User: A tryptophan sits on a strand of this YopX family protein from Carnobacterium maltaromaticum, within the site a nanobody is modelled against.

Target: MRETKFRGKVIGEFNELEALGIIDENGWVVGNLIQNGDHPMIVGDLVEIDDEYIVHDWWVSVIPESVGQYTGLKDKNGIEIYEGTVLKYDAPSKYKNLQTKHLVSFSDGRFDWKNDDYVLCHSTINYKEGYVVYGNIHDNPELLEVAK

Starting nanobody: QVQLQESGGGLVQAGGSLRLSCAASGGKYSPLLMGWFRQAPGKEREFVAASLEIGGSTYYADSVRGRFTISRDNAKNTVYLEMNSLKPEDTAVYYCAASYSWTPKMYLPELYEFWGQGTQVTVSS

Backbone model:
């Protein structure tokens, strides 16, 4: 079964969450998504409190536009690929002119790798053959400007 | 950035009541957690009470449970602390605090991102 999880960028810059291991050094959190209207949160595992309450271990408010679903796939370096990831084709030296960048998006019930008017369908060949995680559209919007 | 403004402190006789208010402003997003800490002279800042935006969950220090009630108006981003049956031991500066996160250790001051300037509560015998 594909692991179901989401990532989101925490609101603000609060280093104490990194010290607790809840967010990474770039302010990203991974976990279960609670959409809660206009106030999405990423939350930890359920835990039992005082034999009476079951609650999530931690709750973090995230920037709504940053929320992305895990594709279930990793790039050739083992980096997890999420909706909103920018993939770069890391061509061998003899094919350097084939380097392209693609945004991972979700549409029509599937994840696609896009570049302007070009869409790569989901395929293990694509990410195993040369694509690596290069950044994401939230932190690195400039990465797709070059693709035009 | 979120800014917190407390009001409602003052002098009251033991057994009396006060209501503190704290309004959050200046942020694009509402804080997930809002609450109160207090600091008596010569003591560490200690947790009093907190309220979550979602689900209405409330948390209290054992020393105030049953006497203090926290409530929150999410539309106004304002938290209230109703303090009843006040004791001289409740004398302290009361600080409003807020965070975009919650953990079970929400009683620790270092897990709160934003702080008010404080309001003095003095309970005379």
């Amino acid at each position: 079964m594909r692991e179901t999880k989401f990532r989101g960028k925490v609101i603000g810059e609060f280093n104490e969450l990194e010290a607790l291991g809840i967010i990474d050094e770039n302010g990203w959190v991974v976990g279960n998504l609670i959409q809660n209207g206009d106030h999405p949160m990423i939350v930890g595992d359920l835990v039992e409190i005082d034999d009476e309450y079951i609650v999530h271990d931690w709750w973090v408010s995230v920037i709504p536009e940053s929320v992305g679903q895990y594709t279930g796939l990793k790039d050739k370096n083992g980096i997890e690929i999420y909706e909103g990831t920018v993939l770069k084709y890391d061509a061998p030296s003899k094919y350097k002119n084939l380097q392209t960048k693609h945004l991972v998006s979700f549409s029509d019930g599937r994840f696609d790798w896009k570049n302007d008017d070009y869409v790569l369908c989901h395929s293990t060949i694509n990410y195993k053959e040369g694509y690596v995680v290069y950044g994401n559209i939230h932190d690195n919007p400039e990465l797709l400007e070059v693709a035009k | 950035q979120v800014q917190l403004q407390e009001s409602g402190g003052g002098l009251v006789q033991a057994g009396g009541s006060l209501r503190l208010s704290c309004a959050a402003s200046g942020g694009k997003y509402s804080p997930l957690l809002m609450g109160w800490f207090r600091q008596a002279p010569g003591k560490e800042r200690e947790f009093v009470a907190a309220s979550l935006e979602i689900g209405g969950s409330t948390y209290y220090a054992d020393s105030v449970r049953g006497r203090f009630t926290i409530s929150r108006d999410n539309a106004k981003n304002t938290v209230y602390l109703e303090m009843n049956s006040l004791k001289p031991e409740d004398t302290a500066v009361y600080y409003c605090a807020a965070s975009y996160s919650w953990t079970p250790k929400m009683y620790l001051p270092e897990l709160y991102e934003f702080w008010g300037q404080g309001t003095q509560v003095t309970v005379s015998s």

How are its variants judged?

Model: Every structure and outcome is computed, with no assay behind it. Substitutions are all in the nanobody, and numbering runs sequentially along each chain, without an antibody scheme.

User: Briefly: Trp102 to Val with Glu113 to Met, and binding?

Model: Predicted to impair it severely. In CDR3, Trp102 lies against target Trp58 and Trp59, pairing backbones with the latter, while Glu113 touches target Phe14. The candidate has no reliable docked position, so the cause is unresolved.

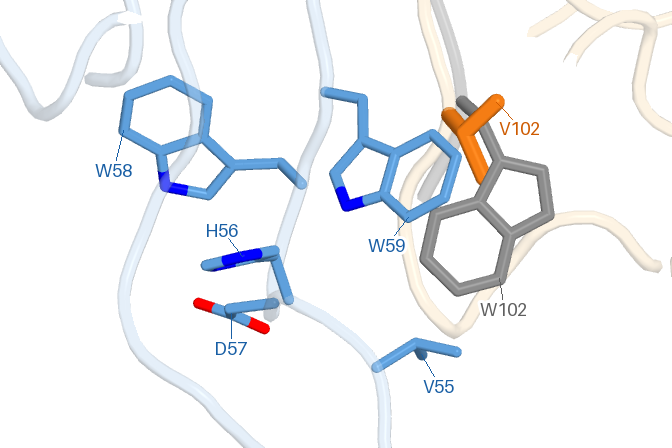
Trp102 to Val near target Trp58 and Trp59, with the old side chain gray, the new orange and the target blue. Each close-up shows one of several predicted models, with close polar atoms joined by dashes; a bond that most other predictions lack is treated as absent in the text.

User: Would Leu32 to Asn, Ile54 to Leu and Tyr112 to Arg be preferred over the starting design?

Model: No; neither is predicted to bind better. CDR1's Asn32 keeps target Met41 but loses Trp59, while CDR2's Leu54 keeps Asn36 and Trp59 but loses Met41. Arg112 gives up a marginal touch on target Phe14. The hydrophobic patch stays covered, which may explain the tie.

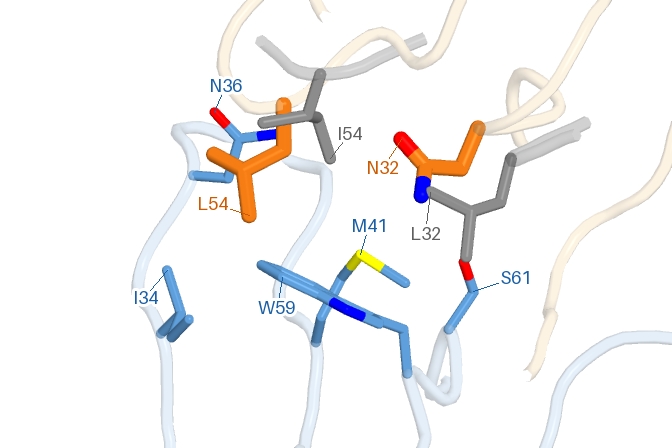
Ile54 to Leu and Leu32 to Asn near target Asn36, Met41 and Trp59.

User: What is the net effect of Ser30 to Asp?

Model: A net loss in predicted binding. Ser30 only grazes target His39, which hardly explains why the candidate cannot be placed with confidence.

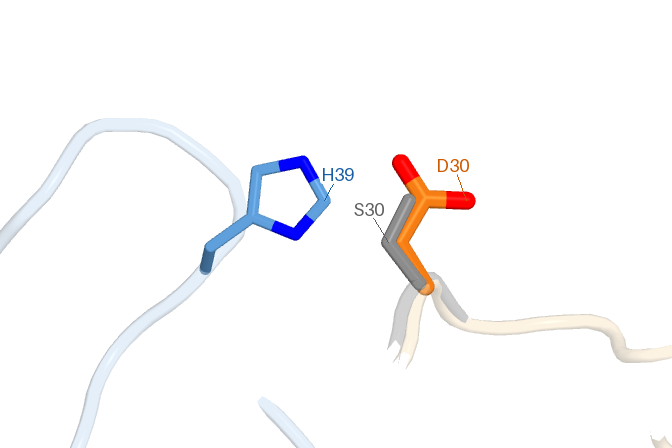
Ser30 to Asp beside target His39.

User: Tell me what Leu32 to Glu with Trp102 to His does to affinity.

Model: Lowers it sharply in the prediction, leaving no trustworthy pose. Both original residues touch target Trp59, and Leu32 also meets Met41. A charge may suit that greasy surface poorly, but neither substitution is isolated.

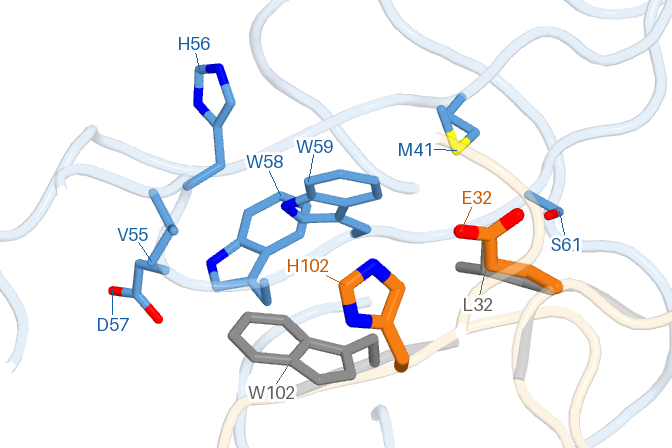
Trp102 to His and Leu32 to Glu, laid onto the earlier pose near target Met41 and Trp59.

User: What happens to binding with Tyr100 to Trp and Glu110 to Trp?

Model: It is expected to stay put. Trp100 retains target Ile11 and the backbone pairing with Ser61 but loses other contact with that serine. Trp110 keeps target Glu16 and adds Leu20. The extra bulk brings no overall benefit.

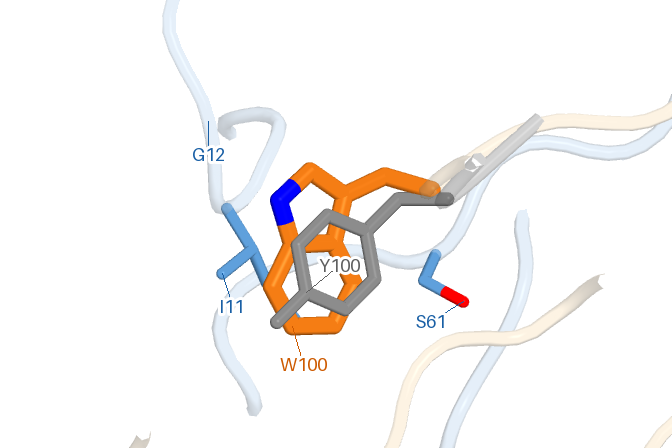
Tyr100 to Trp near target Ile11 and Ser61.

User: What's the verdict on Ser101 to Ala, Lys105 to Asp and Glu110 to Ser?

Model: Favourable: predicted binding improves, making this the current lead. Ala101 keeps target Leu17 but loses Val60, and position 105 has no lasting contact either way. Ser110 still meets target Glu16, plausibly easing repulsion between acids, and the nanobody's Glu113 gains a hydrogen bond to the backbone of target Glu13. The credit cannot be divided.

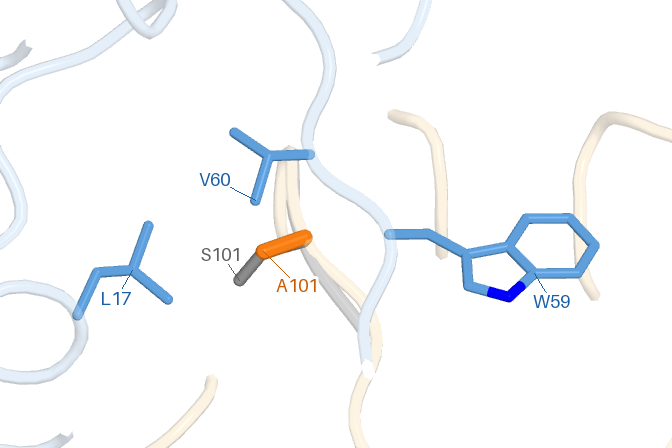
Ser101 to Ala near target Leu17 and Val60.

User: Briefly: Trp102 to Ser and binding?

Model: No predicted effect, so Trp102 stays. Serine loses the contact with target Val55 seen in the current lead, yet still touches Trp59 and pairs with its backbone. In this background, the main chain seems to matter more than the ring.

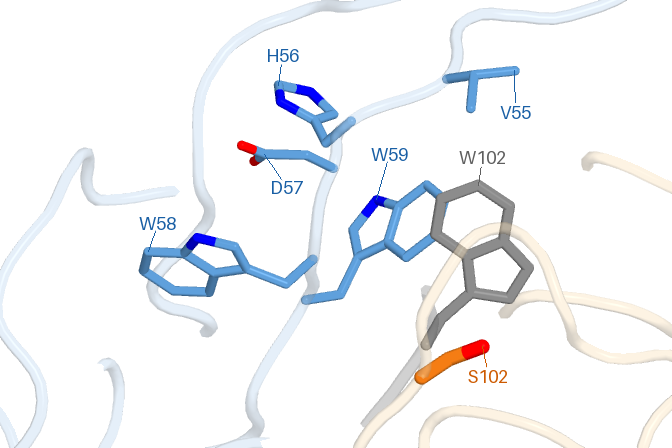
Trp102 to Ser near target Val55 and Trp59.

User: Would Glu53 to His with Tyr100 to Trp be preferred over the current lead?

Model: No, the lead is predicted to bind better. His53 rests against target His39, which Glu53 only brushes. Trp100 keeps target Ile11 and Ser61, adding a hydrogen bond there, but loses Gly12. These contacts do not clearly explain the decline.

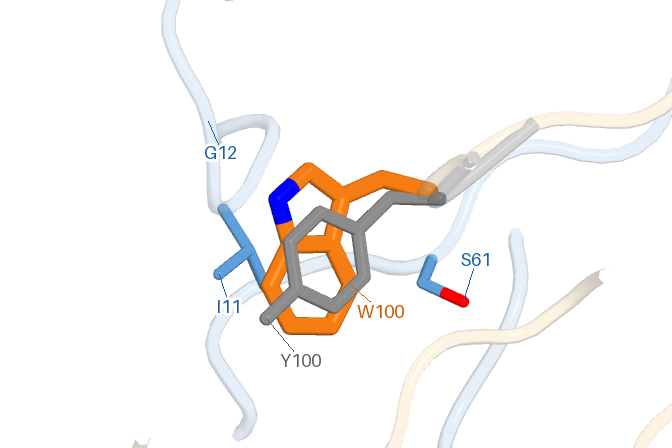
Tyr100 to Trp near target Ile11, Gly12 and Ser61.

User: What is the net effect of Pro104 to Arg?

Model: A net gain in computed binding, and it is carried forward. Arginine preserves proline's contact with target Ile49 and adds a salt bridge to Asp57. Its long stem and positive tip seem well matched to a hydrophobic residue near an acid.

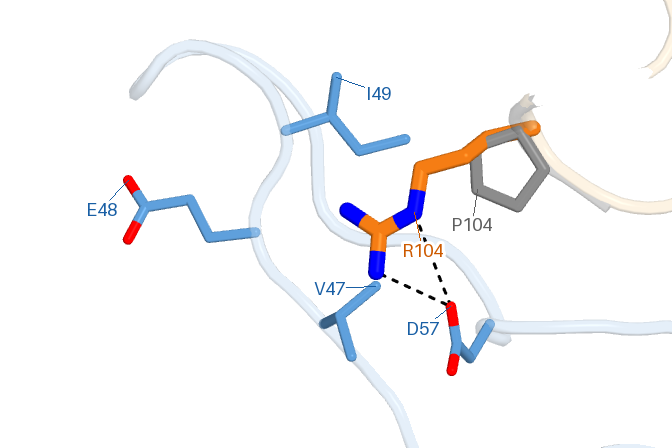
Pro104 to Arg near target Ile49 and Asp57.

User: Tell me what Leu52 to Met with Ser110 to Asn does to affinity.

Model: Raises it in the prediction, so both join the current lead. Leu52 has no persistent contact, whereas the longer, flexible methionine reaches target Trp59. Asn110 meets target Glu16 as serine does. The added packing is a plausible cause, though it is not isolated.

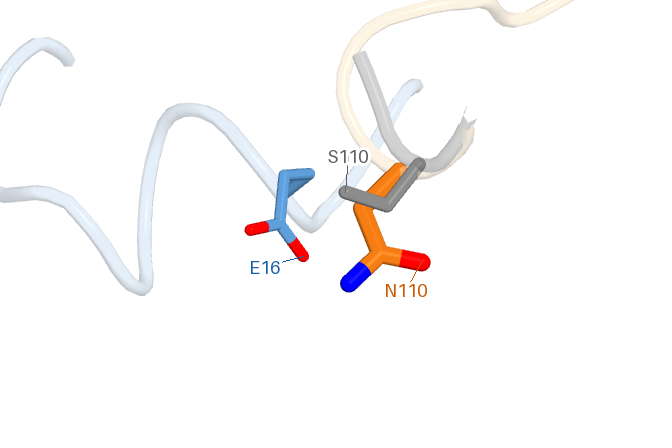
Ser110 to Asn beside target Glu16.

User: What happens to binding with Ser30 to Asp in this background?

Model: It is expected to hold steady, and Ser30 stays. Either residue only skims target His39. The same substitution hurts the starting design, so perhaps the revised interface tolerates it better.

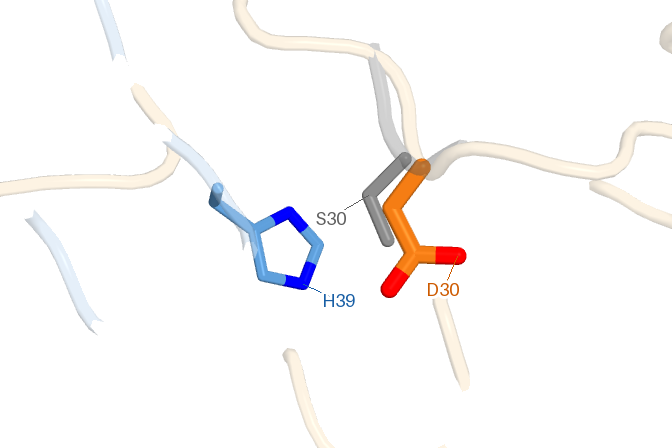
Ser30 to Asp beside target His39.

User: What's the verdict on Ser30 to Tyr with Glu113 to Leu?

Model: Favourable: modelled binding improves, and this becomes the current lead. Tyr30 makes real contact with target His39, which now also hydrogen-bonds to the nanobody's Glu53. Leu113 gives up the bond to target Glu13 but stays on Phe14, and Ala101 gains target Phe14 and Val60. Both new side chains plausibly suit the rings they face.

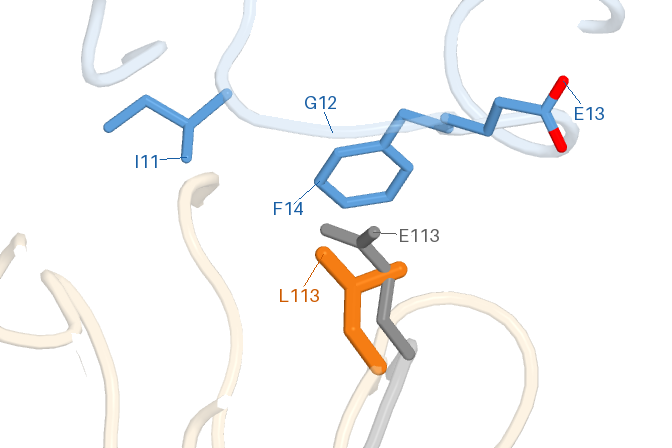
Glu113 to Leu near target Glu13 and Phe14.

User: Briefly: Ser99 to Asp with Tyr100 to Leu, and binding?

Model: Predicted to impair it greatly. Asp99 loses serine's faint touch on target Phe14. Leu100 keeps target Ile11 and hydrogen-bonds to Ser61 but no longer packs against it. Farther off, Tyr29 leaves target Ile63 and Pro64, and Glu53 loses its bond to target His39, suggesting a wider shift.

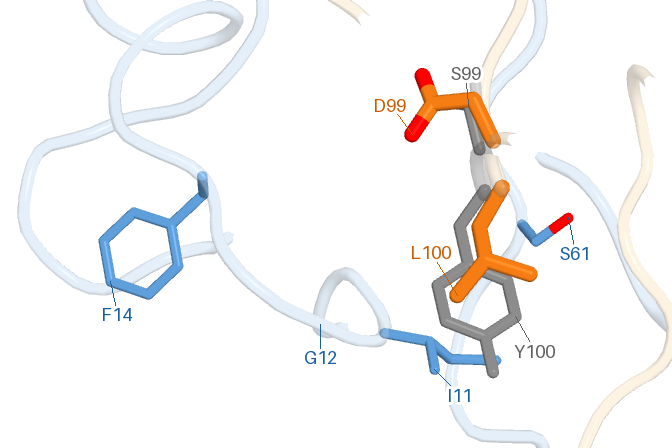
Tyr100 to Leu and Ser99 to Asp near target Ile11, Phe14 and Ser61.

User: Would Leu32 to Ser with Tyr100 to Val be preferred over the current lead?

Model: No, the lead is expected to bind far better. Ser32 keeps target Trp59 and hydrogen-bonds to Ser61 but loses Met41. Val100 retains target Ile11 and the backbone pairing, trading packing on Ser61 for Phe14. Tyr30 also leaves target His39. New hydrogen bonds apparently cannot replace the lost packing.

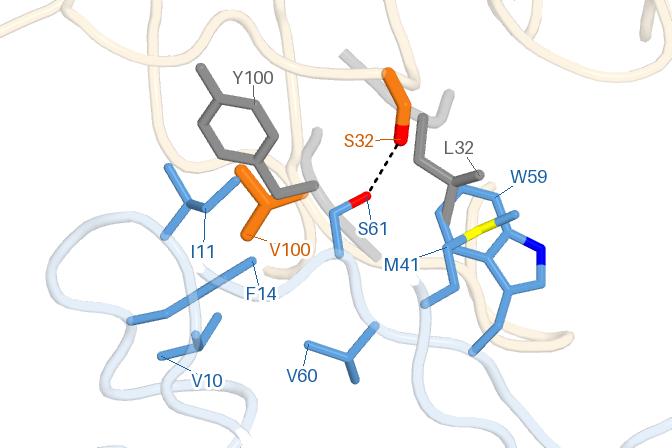
Tyr100 to Val and Leu32 to Ser near target Ile11, Met41 and Ser61.

User: What is the net effect of Arg104 to Asp with Leu113 to Trp?

Model: A large net loss in predicted binding. Asp104 forfeits target Ile49 and the salt bridge, putting a like charge near Asp57. Trp113 still meets target Phe14, but Ala101 loses Phe14 and Val60. Charge reversal is a likely contributor, and the bulky ring may be another.

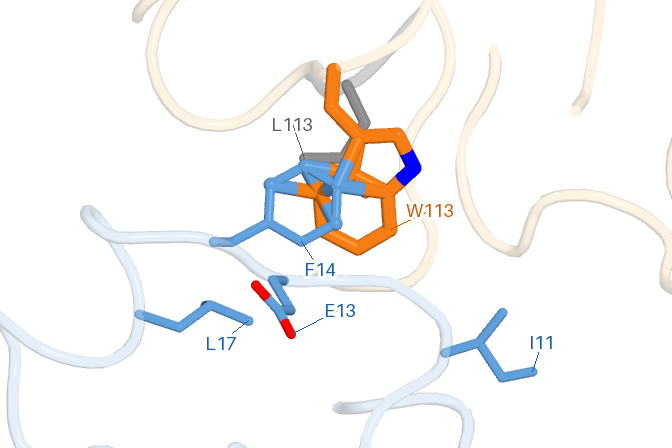
Leu113 to Trp near target Phe14.

User: Tell me what Tyr30 to Asp with Ser99 to Ile does to affinity.

Model: Lowers it, as modelled. Asp30 scarcely reaches target His39, where tyrosine makes fuller contact, and Ile99 loses the light touch on target Phe14. Tyr29 also lets go of target Ile63. Weaker CDR1 packing may contribute.

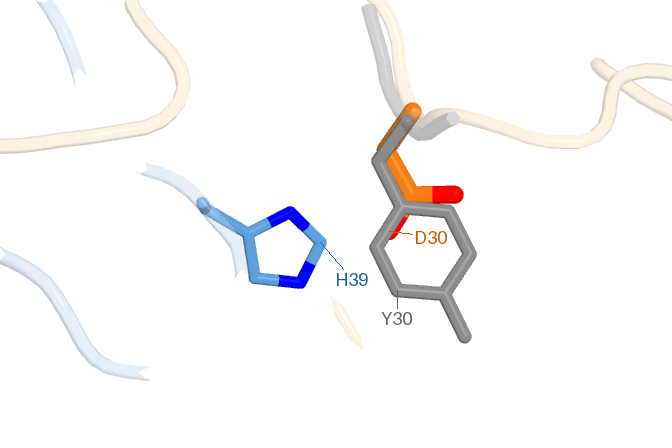
Tyr30 to Asp beside target His39.

User: What happens to binding with Tyr29 to Phe, Tyr30 to Arg and Leu111 to Arg?

Model: It is predicted to go down. Phe29 preserves contact with target Ile11, Ile63 and Pro64, and Arg30 keeps His39, adding a hydrogen bond. Arg111 leaves target Phe14 for Leu20 and a salt bridge with Glu16. Uncovering Phe14 might cost more than the bridge returns.

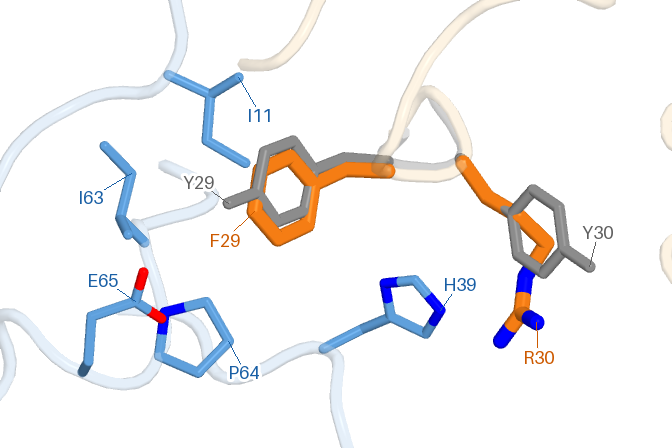
Tyr29 to Phe and Tyr30 to Arg near target Ile11, His39, Ile63 and Pro64.

User: What's the verdict on Leu111 to Ile?

Model: Neutral. Predicted binding is unchanged, so Leu111 stays. Both isomers rest on target Phe14, which seems to accept either shape.

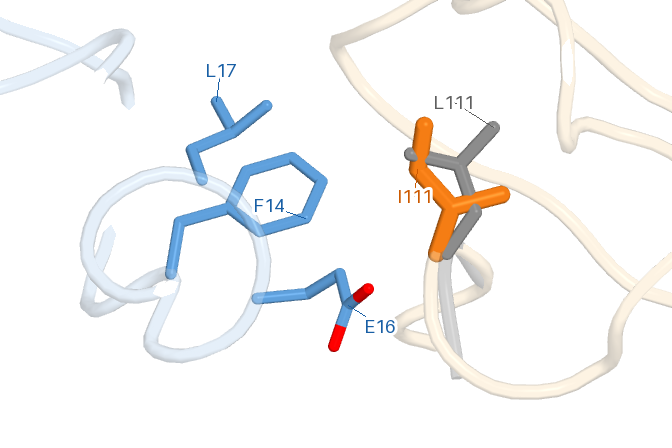
Leu111 to Ile near target Phe14.

User: Which design comes out best?

Model: The one that adds Tyr30, Met52, Ala101, Arg104, Asp105, Asn110 and Leu113 to the start. It has a confidently modelled interface and far better predicted binding.

Final nanobody: QVQLQESGGGLVQAGGSLRLSCAASGGKYYPLLMGWFRQAPGKEREFVAASMEIGGSTYYADSVRGRFTISRDNAKNTVYLEMNSLKPEDTAVYYCAASYAWTRDMYLPNLYLFWGQGTQVTVSS

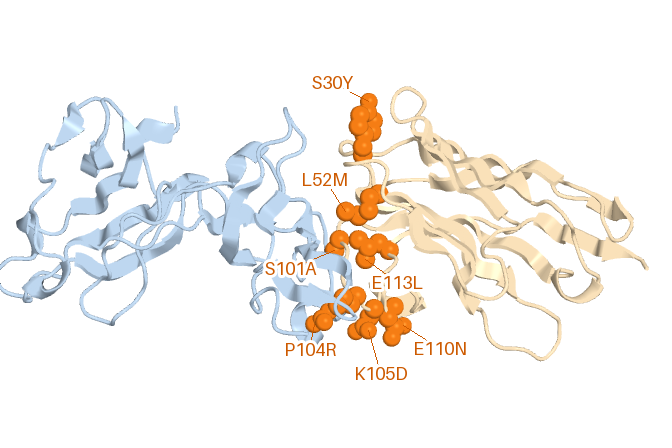
The final complex, with the target pale blue, the nanobody pale orange and side chains differing from the start as orange spheres.

User: What does this target want from a binder?

Model: The predictions favor a CDR3 that pairs its backbone with the target strand, through position 100 at Ser61 and position 102 at Trp59. Tyrosine is the best-supported choice at 100, while 102 tolerates serine in an improved background.

Around that pairing, they favor hydrophobic cover: Leu32, Met52 and Ile54 over target Met41 and Trp59, and Ala101, Leu111 and Leu113 around target Phe14. Aromatic rings at 29 and 30 suit the target's Ile11, Ile63 and Pro64 patch and its His39, respectively. The clearest single gain is Arg104 facing target Asp57, and a small neutral polar residue at 110 appears to suit target Glu16.

The predictions disfavor candidates with an acid at 32, 99 or 104, leucine or valine at 100, or arginine at 111, although each of these appears only alongside other substitutions. An extra hydrogen bond or salt bridge is best not bought at the cost of existing packing.